The starting design is an antibody Fv set against a PqqD family protein from Rhodospirillum rubrum. All structures and binding changes described here are computed predictions, not experimental observations.

Target sequence: MERRPDHSKDFAFMITLASRIAIRPGLMAREIDDEMVMMDIESGQYFTLDGVGTEVWRLLGQPIQVSTLGDRLMELYEGDRTAIDADLLRFLESLLEKRLIEIRP

Starting design: VH: DVQLQESGPSLVKPSQTLSLTCSVTGDSIFFHRHSWIRKFPGNRLEYMGYVELFGVPYYNPSLKSRISITRDTSKNQYYLDLNSVTTEDTATYYCANWKLRYWGQGTLVTVSA VL: DIVLTQSPATLSVTPGNSVSLSCRASQSVSNKLHWYQQKSHESPRLLIKYASTLESGIPSRFSGSGSGTDFTLSINSVETEDFGMYFCQQSYSDIFTFGGGTKLEIK

In silico complex, binder last:
Amino acid sequence: MERRPDHSKDFAFMITLASRIAIRPGLMAREIDDEMVMMDIESGQYFTLDGVGTEVWRLLGQPIQVSTLGDRLMELYEGDRTAIDADLLRFLESLLEKRLIEIRP
Amino acid sequence: DVQLQESGPSLVKPSQTLSLTCSVTGDSIFFHRHSWIRKFPGNRLEYMGYVELFGVPYYNPSLKSRISITRDTSKNQYYLDLNSVTTEDTATYYCANWKLRYWGQGTLVTVSA
Amino acid sequence: DIVLTQSPATLSVTPGNSVSLSCRASQSVSNKLHWYQQKSHESPRLLIKYASTLESGIPSRFSGSGSGTDFTLSINSVETEDFGMYFCQQSYSDIFTFGGGTKLEIK
């Protein structure tokens, strides 16, 4: 709560349904033992995903608009679109925070 | 350094609902599936179920009519509700990731009148 | 349900000796069999994953072998800190099951 923000730096770098996203260059990834294992080539840091997270990662194999990614998930998981979109956006924000994906123009 | 911590009541009366919270720190709950496990007196372990990304749960058939596993991604928490408990539900309850590598410390829940 | 049967139920050993613990599955679980240690008042600790892969930070005196239905956990030169419960767990089915455990105790 004791924030002293620079006004020009307070803009959220948020993913929206209109955003186009891609896996960041410089990662290696492969599936090992029920997980997707991702490694940052430069730092050697590892990250893993399992279950549905692995499926979302596969759909990022080419740059994709988030709303299109949501469309594909609705084909696979039959659910409330608004809830899926909210969870997808939060999931993608977590990947962005870990520098696993990037927003493309 | 992923950490999991169970919280909730240690005493529940028969026929009530046992409700527990798992708080996850050090990473996002989106990256992995998350499980509940319990250990009965006598050292028997029972896998209760897990929850997937988008909130889809998978339950042990032995509990399916009584169990609910849910999550709140904004709080990085997931939850266990076990309905209509009896004294046979007395156990130590653990939260863990799906691969069962990271475990909470466990919380003993006693079901007693 | 995939039933995992552990034997023996109790194993008494003098520190320094080696032991083997058995886990038998009621049907093949491929290599999706994992081993845990649980000491009194502690949470389970993963030792061996996928039948034979030693988990990071676990002493090399622990090893695992087997596939399909028959699995073994071996402890070479048991130390006093190794006493406690040992459980096997399968992840082949959507709902995991555990063995009944082997208690390793000092002779």

Numbering runs sequentially along each chain. Binder residues are marked heavy or light, and all others belong to the target.

Heavy F30, F31, L53 and F54 lie on a largely helical surface that includes V52, I84, F91 and L95. Heavy H32, R33 and E52 follow the stretch from T48 to V52, while heavy R71 pairs with D87. Heavy W98 and K99, with light K32 and Y50, meet the acidic run of D33, D34 and E35.

The first candidate is heavy F31T. The phenylalanine rests against target L49, F91, S94, L95 and K98, and shares a backbone hydrogen bond with D50. Gain, loss or wash?

A predicted loss, so the starting design stays. Threonine keeps only the contact with L49, and is probably too short and polar to cover this patch.

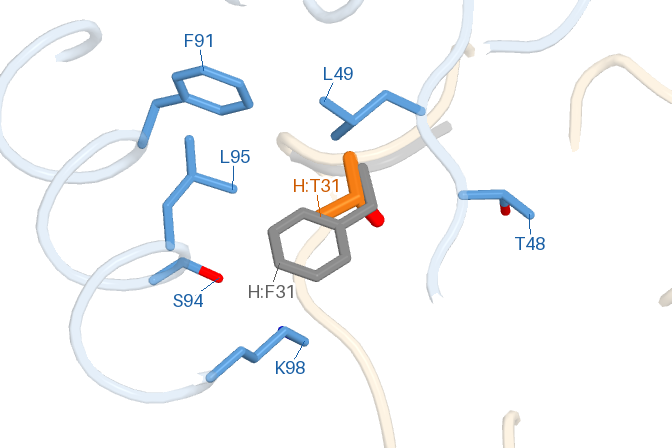
Heavy F31T, with the old side chain gray, the new one orange, and target residues including L49, F91 and L95 blue. Here and below, any dashes link polar atoms that lie close in one sampled model; some don't hold up in repeat predictions, and the text doesn't count them.

Heavy H32 lies along target T48, L49 and D50, hydrogen bonding to both the side chain and backbone of T48. Does heavy H32Y make the binder stick better?

No, predicted binding is worse, and histidine stays. Tyrosine keeps a hydrogen bond to T48 but loses the backbone bond and the packing, suggesting that the smaller ring fits this strand better.

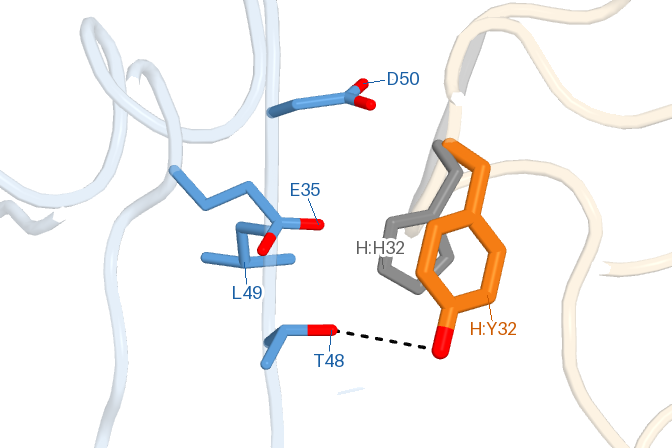
Heavy H32Y beside target T48, L49 and D50.

Heavy S28 only grazes target S94, whereas heavy R33 sits against D50 and G51, with a salt bridge and a backbone hydrogen bond to D50. Does heavy S28A/R33L weaken or strengthen binding?

It weakens predicted binding, and neither change is kept. Alanine still grazes S94, while leucine retains only the backbone bond. Losing arginine's charge and packing is the likelier cause, though the changes are not separated.

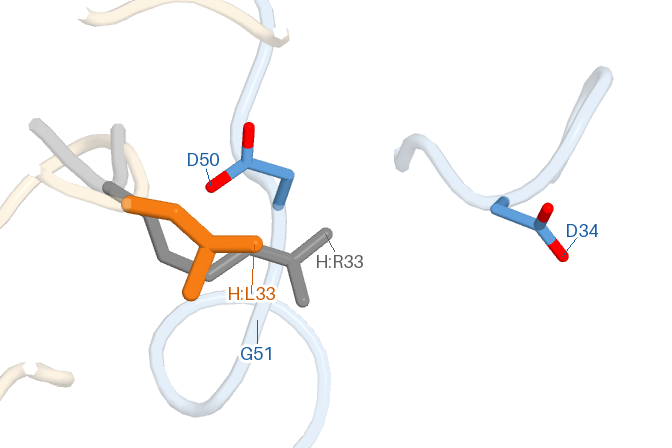
Heavy R33L near target D34, D50 and G51.

Heavy F31M puts a flexible side chain where the ring meets target L49, F91, S94, L95 and K98. Is it affinity-enhancing, affinity-reducing or affinity-neutral?

Affinity-neutral in the prediction, so phenylalanine stays. Methionine gives up F91 and S94 but holds L49, L95, K98 and the backbone bond to D50. A long hydrophobic side chain can apparently stand in for the ring.

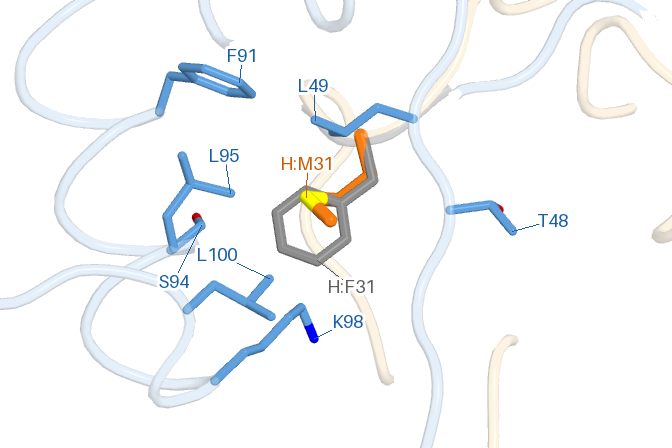
Heavy F31M among target L49, F91, L95 and K98.

Heavy R33H replaces the arginine that pairs with target D50 and touches G51. Would this candidate improve on the best design so far?

No, it is a predicted setback and is dropped. Only the backbone bond to D50 survives. Histidine is shorter and mostly uncharged, which probably makes it a poorer partner for the aspartate.

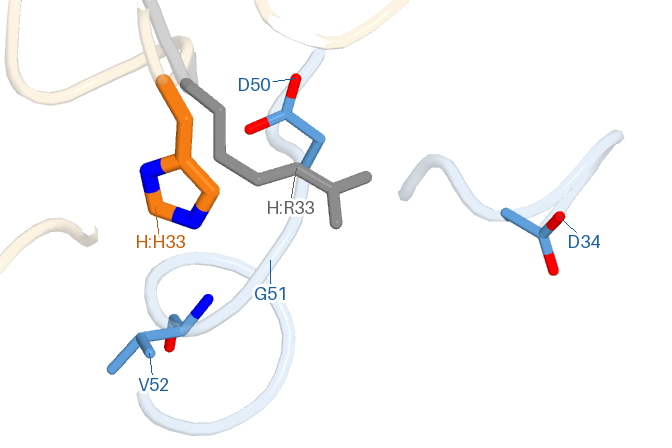
Heavy R33H near target D50, G51 and V52.

Heavy F54 nestles among target V52, V56, L73, I84, D87 and L88. Is heavy F54P a gain, a loss or a wash?

A computed loss, so it is set aside. Proline touches only V52. It likely leaves this mostly hydrophobic pocket underfilled, and may also constrain the loop.

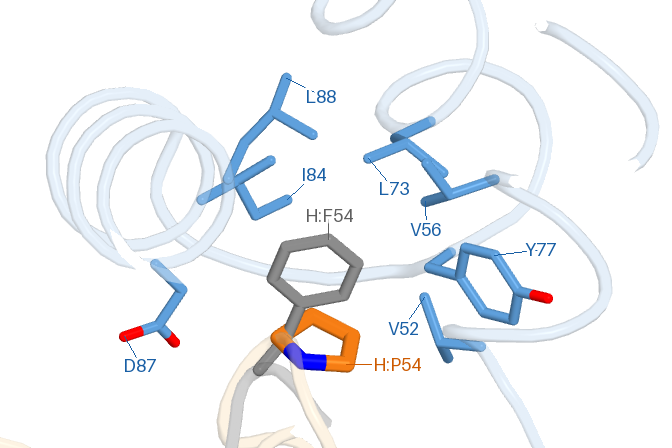
Heavy F54P with target V52, L73, I84 and L88.

Heavy F30 contacts target D87, R90 and F91, and heavy L53 contacts V52 and F91. Does heavy F30Q/L53K help the binder hold on?

No, predicted binding is far worse, and both are discarded. Glutamine keeps R90 and F91 and adds hydrogen bonds to S94 and the F91 backbone, while lysine still touches V52 and F91. Burying polar or charged groups against hydrophobic residues may cost more than the new bonds repay, but neither change can be blamed alone.

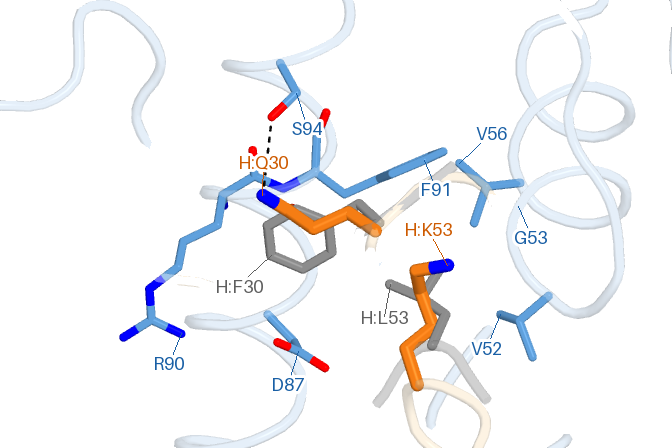
Heavy F30Q/L53K beside target V52, R90, F91 and S94.

Heavy R101, in the third heavy loop, makes no lasting contact with the target. Does heavy R101Y weaken or strengthen binding?

It strengthens predicted binding, and this candidate becomes the best design so far. Tyrosine makes no lasting contact either, so the contacts do not explain the gain.

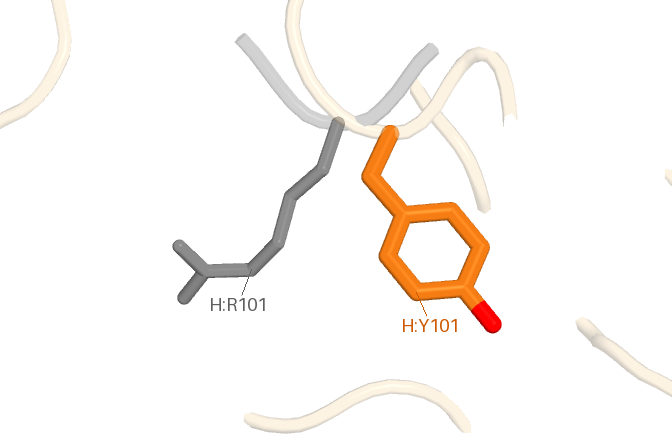
Heavy R101Y, with no target residue close enough to be drawn.

Heavy F54I puts a branched side chain where the ring meets target V52, V56, L73, I84, D87 and L88. Does it enhance affinity, reduce it or leave it alone?

Predicted affinity is about the same, and the change is not adopted. Isoleucine touches V52, Y77 and I84, apparently enough hydrophobic contact to match the ring where proline could not.

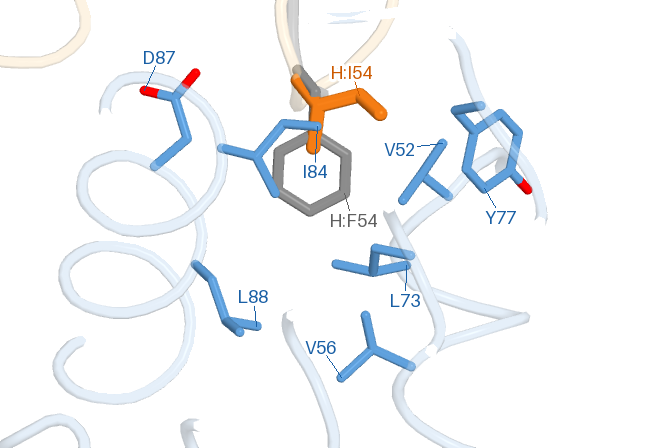
Heavy F54I among target V52, L73, Y77 and I84.

Heavy R33Y offers an aromatic ring in place of the arginine lying against target D50 and G51. Would it be an improvement on the best design so far?

No, it is a large predicted setback, and arginine stays. The candidate cannot be placed reliably on the target, so its contacts are unknown. Taken with leucine and histidine, it suggests that this site prefers a long, positive side chain.

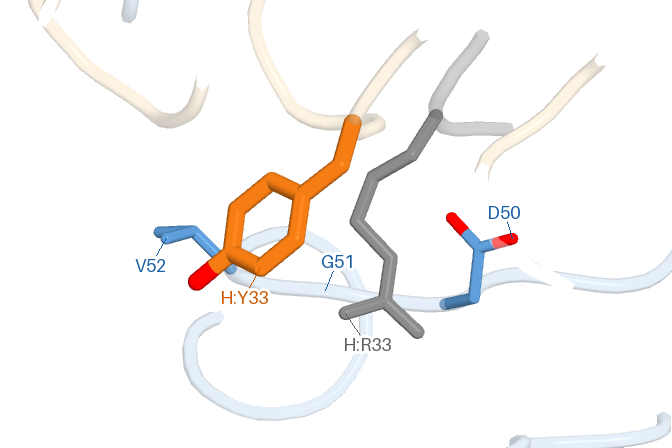
Heavy R33Y with target D50, G51 and V52.

Heavy F30 now rests on target R90 and F91, while heavy F54 fills the pocket around V52, L73 and I84. Is heavy F30I/F54I a gain, a loss or a wash?

A predicted gain, and both changes are carried forward. Heavy I30 keeps R90 and F91, heavy I54 touches V52, L73 and I84, and heavy V56 picks up E78. Since heavy F54I alone was neutral, the benefit probably comes from heavy F30I or from the pairing.

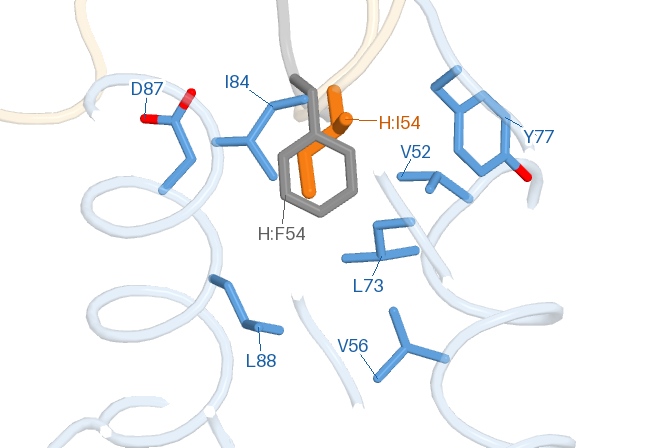
Heavy F54I, one of the paired changes, with target V52, L73 and I84.

Heavy E52 touches target V52 and hydrogen bonds to its backbone, but also sits near the like charge of D50. Does heavy E52T make the binder stick better?

No, modelled binding is far worse, so glutamate stays. Threonine still touches V52, but the hydrogen bond goes, the binder shifts, and contacts with L49, G51 and E78 are lost elsewhere. The bond seems to be an anchor worth more than any repulsion costs.

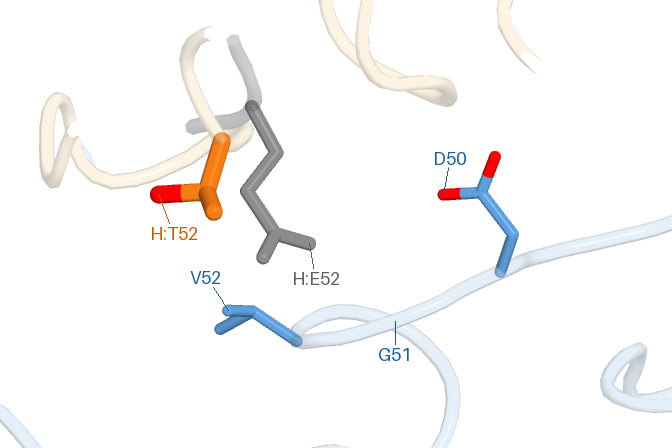
Heavy E52T beside target D50, G51 and V52.

Heavy K99 forms a salt bridge with target E35 and a hydrogen bond to the D33 backbone. Does heavy K99V weaken or strengthen binding?

Neither: predicted binding is steady, and lysine is retained. Valine merely brushes E35. The lost bonds may contribute little overall, as is common where water competes for charged groups.

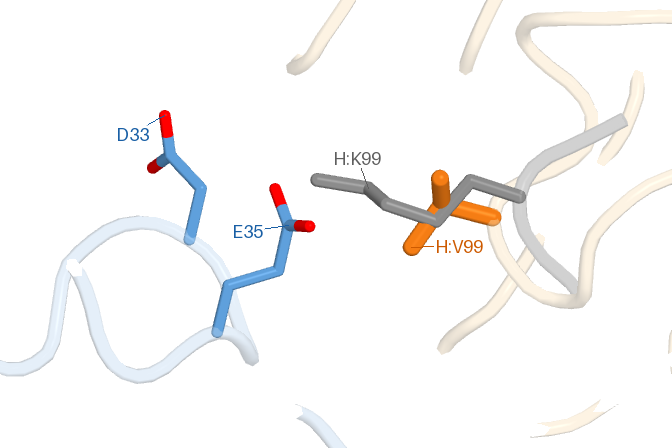
Heavy K99V near target D33 and E35.

Heavy F31Y adds a hydroxyl to the ring that contacts target L49, F91, S94, L95 and K98. Is it affinity-enhancing, affinity-reducing or affinity-neutral?

Affinity-enhancing in the prediction, and it joins the best design so far. Tyrosine keeps all that packing, shows the backbone bond to D50 again, and hydrogen bonds to the side chain and backbone of S94. Adding these bonds without surrendering the ring is the likely advantage.

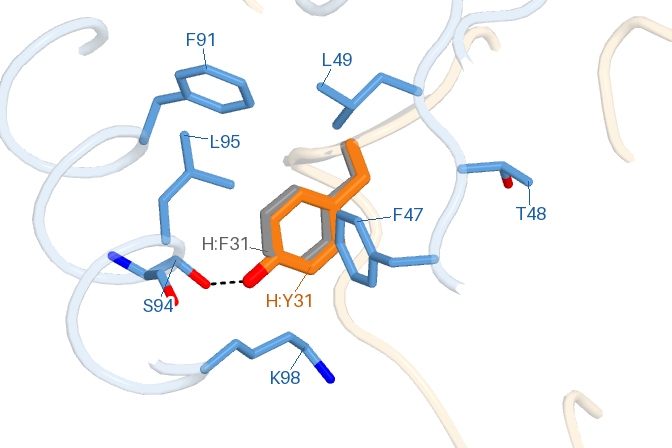
Heavy F31Y among target L49, F91, S94 and K98.

Heavy Y31A trims that side chain, with its packing and its bonds to target S94, to a methyl group. Would this swap improve on the best design so far?

No, it is a large computed setback, and tyrosine stays. Alanine keeps only the backbone bond to D50. Heavy R33 regains its salt bridge with D50, but that apparently cannot offset the vacated patch.

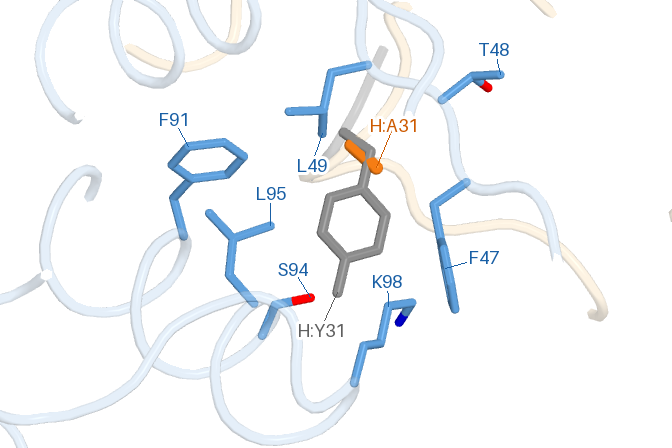
Heavy Y31A with target L49, F91, S94 and L95.

Heavy I54 currently touches target V52, Y77, I84 and D87. Is heavy I54F, which restores the original residue, a gain, a loss or a wash?

A predicted loss, so isoleucine stays. The ring adds contacts with target V56, L73 and L88 and a backbone hydrogen bond to D87, yet heavy Y31 loses F91. In this setting, the bulkier residue may disturb the seating of the neighbouring loop.

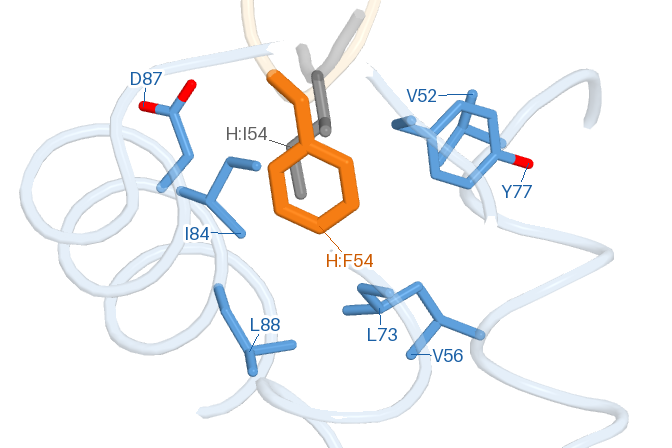
Heavy I54F among target V52, L73, Y77, I84 and L88.

Heavy D27 makes a salt bridge with target K98. Does heavy D27I give a tighter hold?

No, predicted binding stays roughly where it was, and aspartate is kept. Isoleucine has no persistent contact with the target, which suggests that the salt bridge adds little.

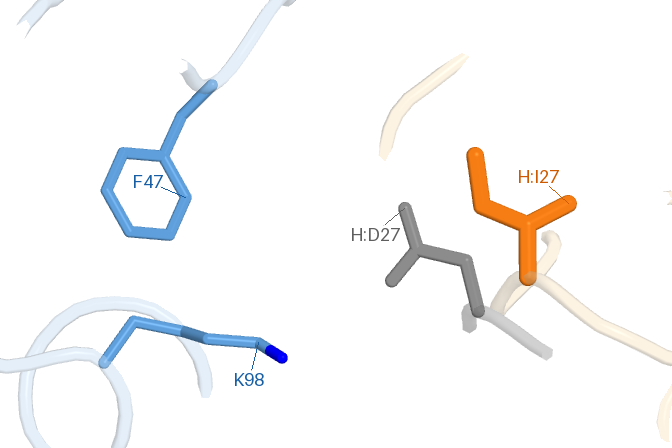
Heavy D27I near target F47 and K98.

Heavy L53 now lies against target D87 and F91, and light Y50 against D33. Does heavy L53Y/light Y50H weaken or strengthen binding?

It weakens modelled binding, and neither change is kept. Heavy Y53 trades F91 for R90, while light H50, heavy K99 and heavy Y101 gain polar bonds to D33. Meanwhile heavy Y31 loses F91 and its bond to the S94 backbone, and heavy I54 loses I84. Poorer packing on the helices plausibly outweighs the new bonds, though the role of each change is unresolved.

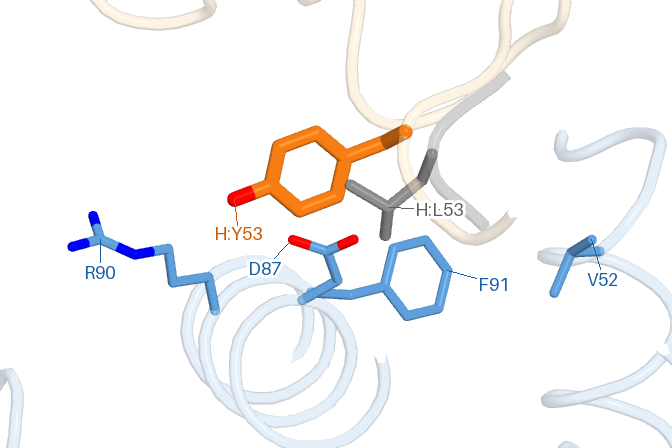
Heavy L53Y beside target V52, D87, R90 and F91.

The best design overall carries heavy F30I/F31Y/F54I/R101Y. It is predicted to bind far better than the start, with a confidently modelled interface.

Final design: VH: DVQLQESGPSLVKPSQTLSLTCSVTGDSIIYHRHSWIRKFPGNRLEYMGYVELIGVPYYNPSLKSRISITRDTSKNQYYLDLNSVTTEDTATYYCANWKLYYWGQGTLVTVSA VL: DIVLTQSPATLSVTPGNSVSLSCRASQSVSNKLHWYQQKSHESPRLLIKYASTLESGIPSRFSGSGSGTDFTLSINSVETEDFGMYFCQQSYSDIFTFGGGTKLEIK

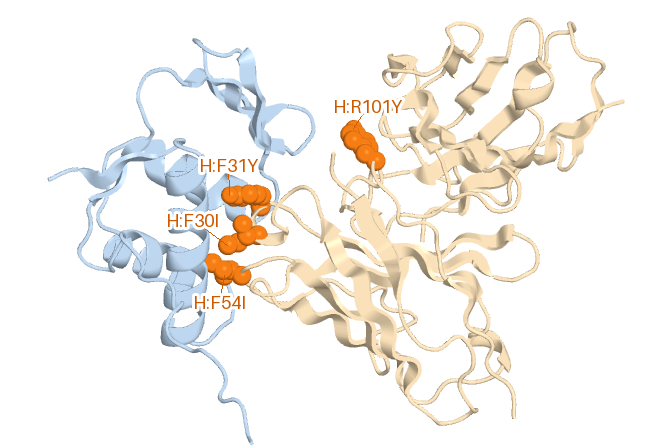
The whole final complex, with the target pale blue, the binder pale orange and the side chains that differ from the start as orange spheres.

The predictions favor a binder that covers the target's hydrophobic surface with well-fitted side chains. Heavy position 31 needs a large residue against L49, F91 and L95, with tyrosine the best of those tried, probably because it also bonds to S94. Isoleucines at heavy positions 30 and 54 do well together, alongside leucine at heavy 53. Along T48 to V52, the preferred partners are heavy H32, R33 and E52, although the arginine's salt bridge comes and goes between models. Tyrosine is favored at heavy 101 for no reason the contacts reveal, while the salt bridges of heavy D27 and K99 each appear dispensable.

The predictions argue against small residues at heavy 31, proline at heavy 54, polar replacements at heavy 30 and 53 together, and giving up the glutamate's bond to the V52 backbone. They also discourage extra contacts that come at the expense of the packing around F91.